The starting design is a 114-residue nanobody modelled against BioD, the ATP-dependent dethiobiotin synthetase of Enterobacterales.

Target sequence: MFKRFFITGTDTAVGKTVVSRALLQALAAEGKSVAGYKPVAKGSKETPDGLRNKDALILQSVSTLALPYDAVNPIALSEDESSVAHSSPINYGLLTDGLQRLSGQVDHVVVEGTGGWRSLMNDLRPLSEWVVQEQLPVLMVVGIQEGCINHALLTAQAIANDGLPLIGWVAKPH

Starting binder: QVQLQESGGGLVQAGGSLRLSCAASGSIEDYDGVGWYRQAPGKQREFVAISLFNLVLYAGSVKGRFTISRDNAKNTVYLQMNSLEPEDTAVYYCNVETDDDEYWGQGTQVTVSA

A model of the two together, with the target as the first chain:
Amino acid sequence: MFKRFFITGTDTAVGKTVVSRALLQALAAEGKSVAGYKPVAKGSKETPDGLRNKDALILQSVSTLALPYDAVNPIALSEDESSVAHSSPINYGLLTDGLQRLSGQVDHVVVEGTGGWRSLMNDLRPLSEWVVQEQLPVLMVVGIQEGCINHALLTAQAIANDGLPLIGWVAKPH
Amino acid sequence: QVQLQESGGGLVQAGGSLRLSCAASGSIEDYDGVGWYRQAPGKQREFVAISLFNLVLYAGSVKGRFTISRDNAKNTVYLQMNSLEPEDTAVYYCNVETDDDEYWGQGTQVTVSA
Repeated sequence: MFKRFFITGTDTAVGKTVVSRALLQALAAEGKSVAGYKPVAKGSKETPDGLRNKDALILQSVSTLALPYDAVNPIALSEDESSVAHSSPINYGLLTDGLQRLSGQVDHVVVEGTGGWRSLMNDLRPLSEWVVQEQLPVLMVVGIQEGCINHALLTAQAIANDGLPLIGWVAKPH
Repeated sequence: QVQLQESGGGLVQAGGSLRLSCAASGSIEDYDGVGWYRQAPGKQREFVAISLFNLVLYAGSVKGRFTISRDNAKNTVYLQMNSLEPEDTAVYYCNVETDDDEYWGQGTQVTVSA
């Protein structure tokens, strides 16, 4: 099993968090230490403790050590920030530092993407650029919808063209 | 909102088998994952098995003994439990989930006597 790998999807809301949660739980049930990492989260909601993302909270809850929220999700974007261009680029150094800290503490880190492989963040850059910088192996979650084979082939081609290993894919069986 | 009802629990001797059923009030095909968890007295609820997309995953303690399956036409999830051990004694819960939602059954007691 890879020490660190990235979960992407063919689109938003295709089951990435269900897959990430299940992998973390299964690895933990094998006796491994694990952490989930959501470097950038969209659609985060205000809480008394600050902005929180539902997916990141799930990843936090199934990590095998008590992590502060910002260790799991360093960049939480509100719905307003998610829907408009931001004047400042996302600080990739912050994302890398967070991943390195988790990697030093657990056997495996499951890194969960936001949207699909080329979904733009609020700085109009796809998060895949950071994934390439970090050279993460990629697992692709395929949403079941009309055209999903085409979406999966295009996503897989994009990952390969970016020079990253596609270590597998998951989809509902036919 | 789907409702889930487990059945098939009971008392069994070590080495025996049980098959748990989880009947859903609606389509389980609407969910990305269908799974089983368990909670022994005084312990946290723990993962047992999940069927999601083309993946089936098991906790290490039940691998090779338990099998999750489903019948989508009957909206039912099963857990076949073989070679039961006293350490398998727990309340077993089924669940279904998507990225946004999860629903749980009420649980069924499994007791494995030495």

The binder's framework residues Y37 and F47 and CDR2 residues I50, L52 and L57 lie along a target helix, from V18 to A26. Binder F53, N54 and L55 meet a target strand around V170. In CDR3, D99 hydrogen-bonds to the target backbone from G15 to V18, while E97 and E102 form salt bridges with target R21. All structures and binding effects here are computed predictions, not experimental measurements.

Q: In the first round, does L52F improve binding to the target?

A: No, predicted binding is far worse. In CDR2, leucine rests against target V18 and V19, whereas phenylalanine leaves the binder without a reliable placement. Both are hydrophobic, so the ring's size or shape may be the problem. The starting design remains the parent sequence, which only an improvement replaces.

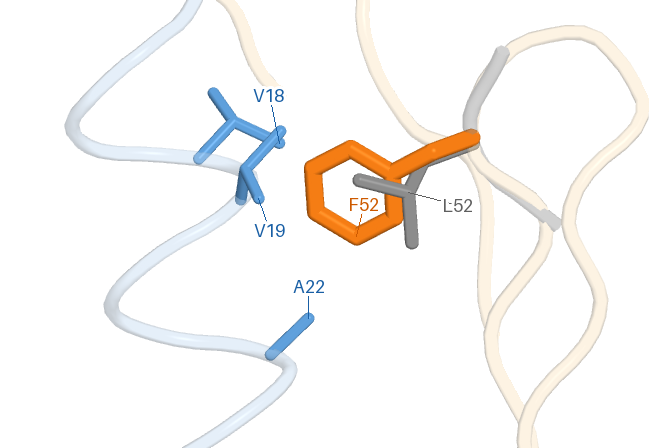
L52F is laid onto the earlier design's pose, with the old side chain gray, the new one orange and target V18, V19 and A22 blue. The close-ups each come from a single predicted structure, whose polar contacts are dashed; the text goes by what most predictions agree on, which may be fewer bonds.

Q: If we make I50L, do we lose affinity?

A: Yes, predicted affinity falls sharply. Isoleucine sits against target A22, and with leucine the modelled complex becomes uncertain. The two differ only in branching, which suggests that this CDR2 position needs a precise shape.

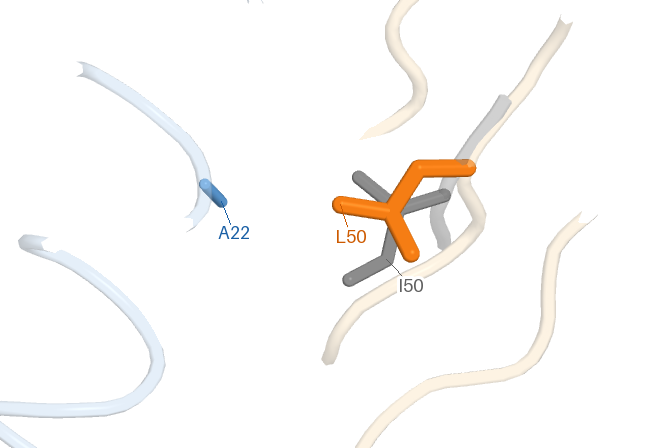
I50L is shown beside target A22.

Q: Could E102T weaken the interaction with the target?

A: Yes, it is predicted to weaken it. The CDR3 glutamate forms a salt bridge with target R21, while threonine offers only a hydrogen bond. A neutral hydroxyl is probably a poorer partner for the positive arginine.

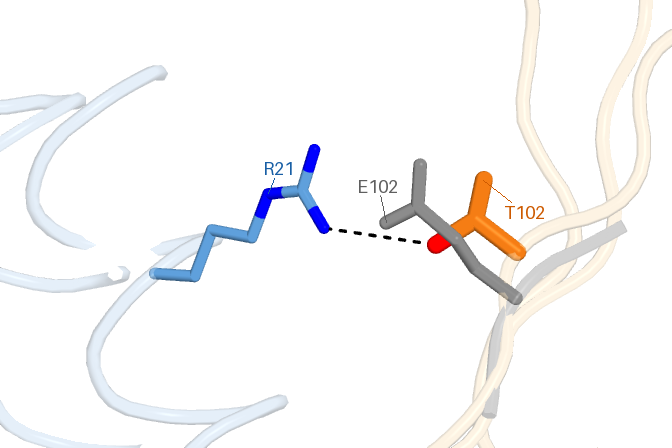
E102T is shown beside target R21.

Q: Does L52R do anything to binding at all?

A: Yes, it greatly weakens predicted binding. Leucine's contact with target V18 and V19 gives way to a complex that cannot be modelled with confidence. A long, charged side chain is likely a poor match for two valines.

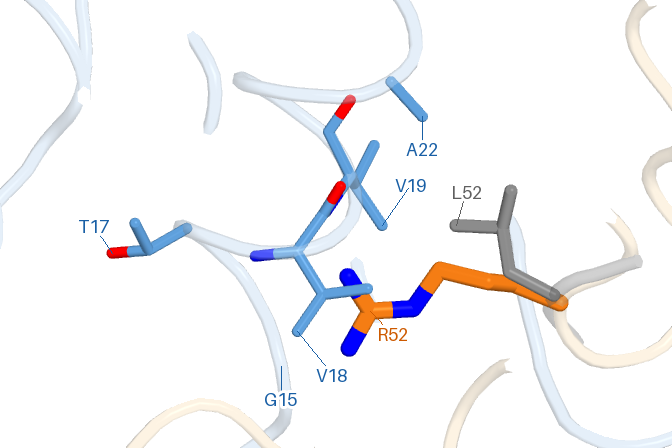
L52R is laid onto the earlier design's pose, near target G15, T17, V18, V19 and A22.

Q: Does L52E make this nanobody a weaker binder?

A: Yes, it is predicted to be far weaker. Again no dependable arrangement emerges. With both charges and an aromatic ring faring badly, the space beside target V18 and V19 appears to favor a compact, nonpolar side chain.

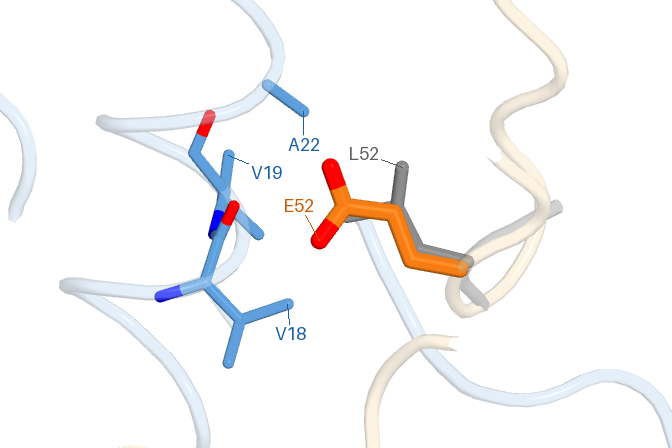
L52E is shown with target V18, V19 and A22.

Q: Does F53G strengthen how the binder holds onto the target?

A: Yes, the modelled hold is stronger. The CDR2 phenylalanine contacts target G15, V19, V141 and V170 through K172, while glycine only grazes A171 and K172. Lost contact does not explain a gain, but the ring may crowd the site, or glycine may let the loop bend more comfortably. F53G joins the parent sequence.

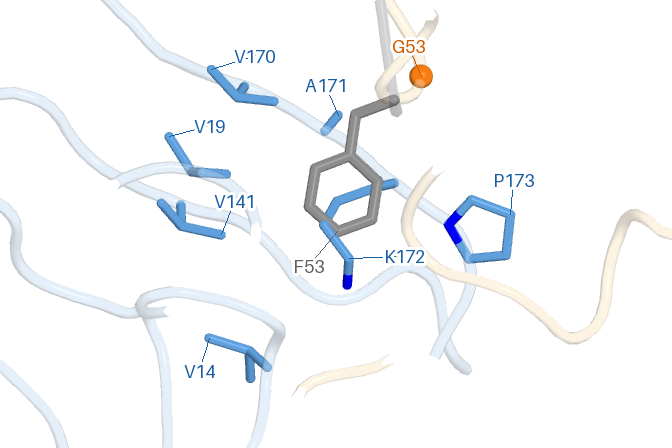
F53G is shown among target V14, V19, V141 and V170 through P173.

Q: Do G33R and A59I together improve binding?

A: No, they make predicted binding far worse. In the parent, G33 in CDR1 brushes target V18, and A59 in CDR2 brushes target A29. The double mutant has no trustworthy placement. Added bulk could be responsible, but this round cannot separate the mutations, and neither is kept.

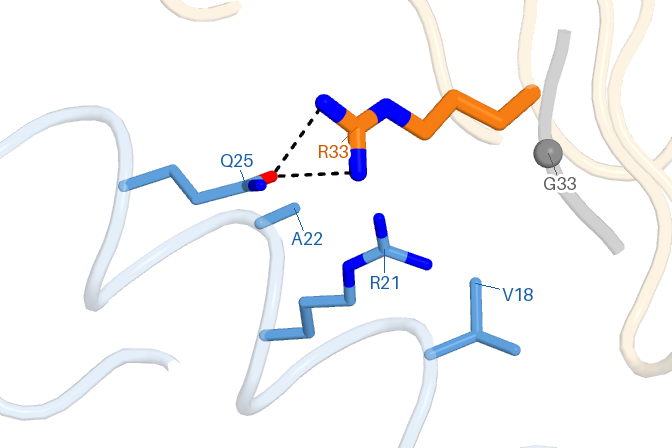
G33R is shown with target V18, R21, A22 and Q25.

Q: If we make E29D, do we lose affinity?

A: Yes, computed affinity drops steeply. This CDR1 glutamate only skims target P173, yet with aspartate the binder's position becomes uncertain. The mutation keeps the charge and removes one methylene, and the contacts do not explain so large a loss.

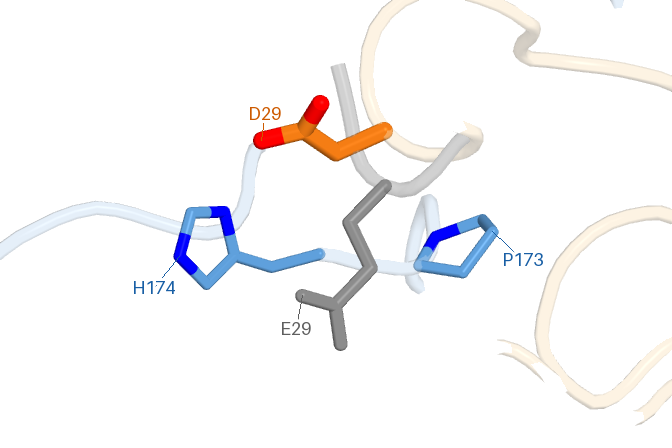
E29D is shown near target P173 and H174.

Q: Could Y31V weaken the interaction?

A: Yes, it is expected to weaken it greatly. The CDR1 tyrosine has no lasting target contact, and valine scarcely reaches target P173. Elsewhere, binder D99 loses its packing against target G15 and its hydrogen bonds to the G15 and T17 backbone. Tyrosine may therefore support the binding loops indirectly.

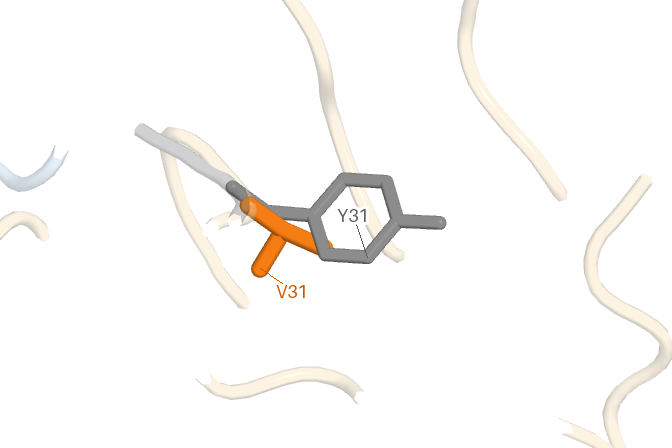
Y31V is shown with no target residue close enough to draw.

Q: Does D32G do anything to binding at all?

A: Yes, modelled binding is much weaker. The CDR1 aspartate lies against target V18 and K172 and forms a salt bridge with the lysine, which glycine hardly reaches. Binder L52 gains contact with target K172, but binder D99 loses hydrogen bonds to the target's T17 and V18 backbone. A side chain here may help seat neighboring parts of the interface.

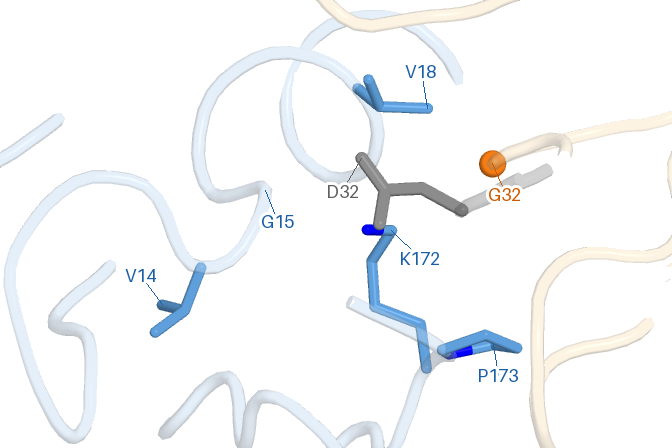
D32G is shown with target V14, G15, V18, K172 and P173.

Q: Does D99T make this nanobody a weaker binder?

A: Yes, it is predicted to be weaker. The CDR3 aspartate hydrogen-bonds to the backbone of target G15, T17 and V18, while threonine makes only glancing contact with target V18, K54, D55 and I58. The start of a helix exposes backbone NH groups, which probably suit a negative carboxylate better than a hydroxyl.

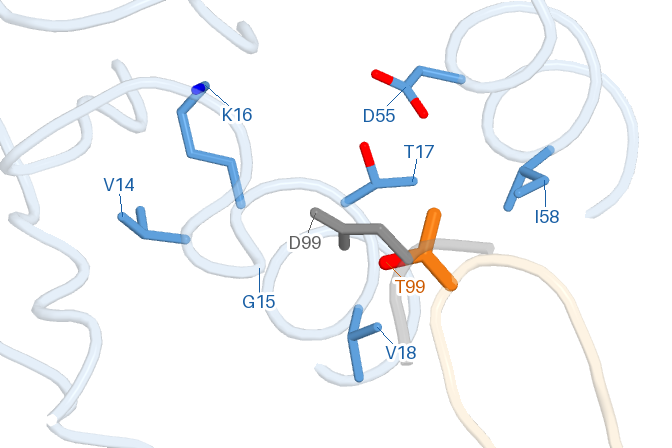
D99T is shown with target V14 through V18, D55 and I58.

Q: Does G53Y strengthen the binder's hold?

A: No, predicted binding gets far weaker. Tyrosine presses against target A171 and K172, which glycine only grazes, and binder D32 loses its packing with that lysine. Like the phenylalanine comparison, this suggests that a ring here costs more than its contacts return. Glycine stays.

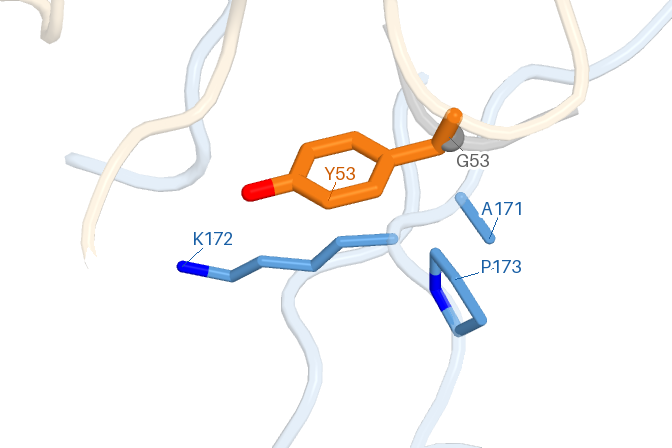
G53Y is shown beside target A171, K172 and P173.

Q: Does L52V improve binding to the target?

A: Yes, predicted binding improves. Valine keeps leucine's contact with target V18 and trades V19 for K172, while binder D99 gains packing against target T17. Unlike phenylalanine, arginine or glutamate, valine is both small and nonpolar, which may let the binder settle more snugly. L52V joins F53G in the parent sequence.

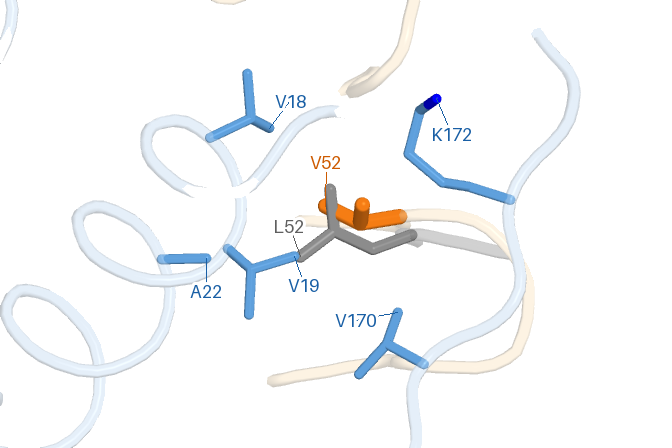
L52V is shown with target V18, V19, A22, V170 and K172.

Q: If we make I28L and E97Q together, do we lose affinity?

A: No, we gain predicted affinity. Position 28 in CDR1 has no persistent target contact with either side chain. In CDR3, glutamine stays against target V18 and replaces the salt bridge to R21 with packing, while binder V52 loses contact with target K172. Binder E102 still pairs with that arginine, so a second acid may be dispensable, but neither mutation can be credited alone. Both enter the parent sequence.

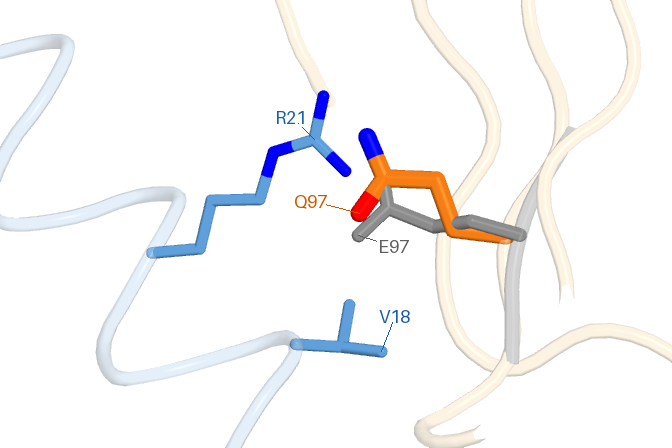
E97Q is shown beside target V18 and R21.

Q: Could D32E weaken the interaction?

A: Unlikely; predicted binding stays about the same. Glutamate keeps the contact with target V18 but exchanges the packing and salt bridge at K172 for contact with G15. Meanwhile, binder E29 gains a backbone hydrogen bond to target K172, and binder V52 meets target V170. These gains may offset the loss, and the parent keeps aspartate.

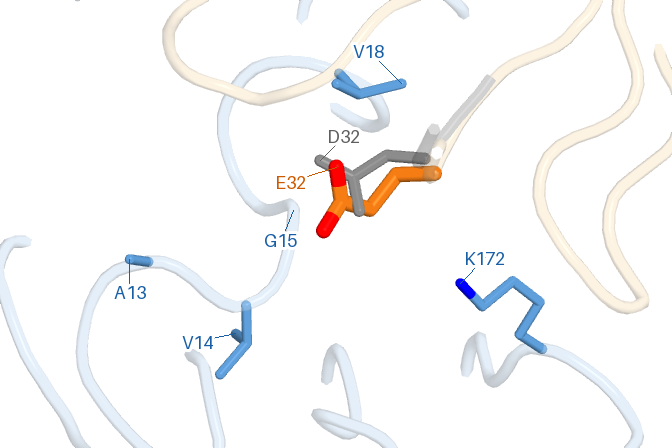
D32E is shown with target A13, V14, G15, V18 and K172.

The best design carries I28L, L52V, F53G and E97Q. It is predicted to bind far better than the start, and its interface is modelled with confidence.

Final binder: QVQLQESGGGLVQAGGSLRLSCAASGSLEDYDGVGWYRQAPGKQREFVAISVGNLVLYAGSVKGRFTISRDNAKNTVYLQMNSLEPEDTAVYYCNVQTDDDEYWGQGTQVTVSA

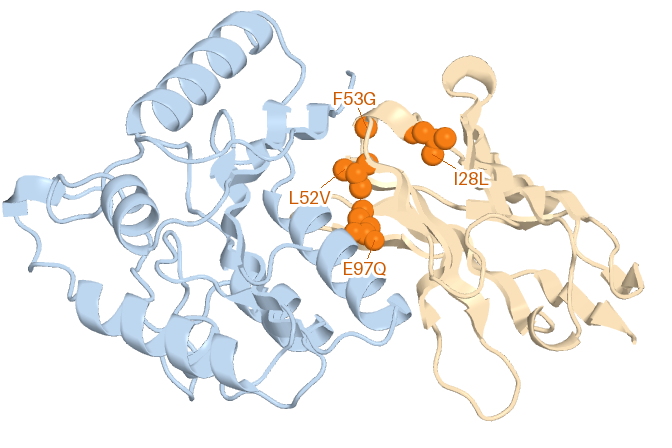
The final complex shows the target in pale blue and the binder in pale orange, with side chains that differ from the start as orange spheres.

For this target, the predictions favor compact nonpolar side chains against the helix: isoleucine at binder position 50 and valine at 52, with glycine at 53. They favor binder D99 at the start of that helix, E102 opposite target R21, and either acid at binder position 32. Binder Q97 is favored in company with L28.

Other binder residues carry the modelled interface but remain untested. Y37 hydrogen-bonds to target Q25, and N54 to the target strand's backbone. Binder F47, L55 and L57 supply hydrophobic packing, while K63 and D100 form salt bridges with target E30 and K54, respectively.

In the binder, the predictions argue against bulk or charge at 52, rings at 53, leucine at 50, glycine at 32, threonine at 99 or 102, and G33R combined with A59I. They also favor keeping E29 and Y31, although neither makes much direct contact with the target.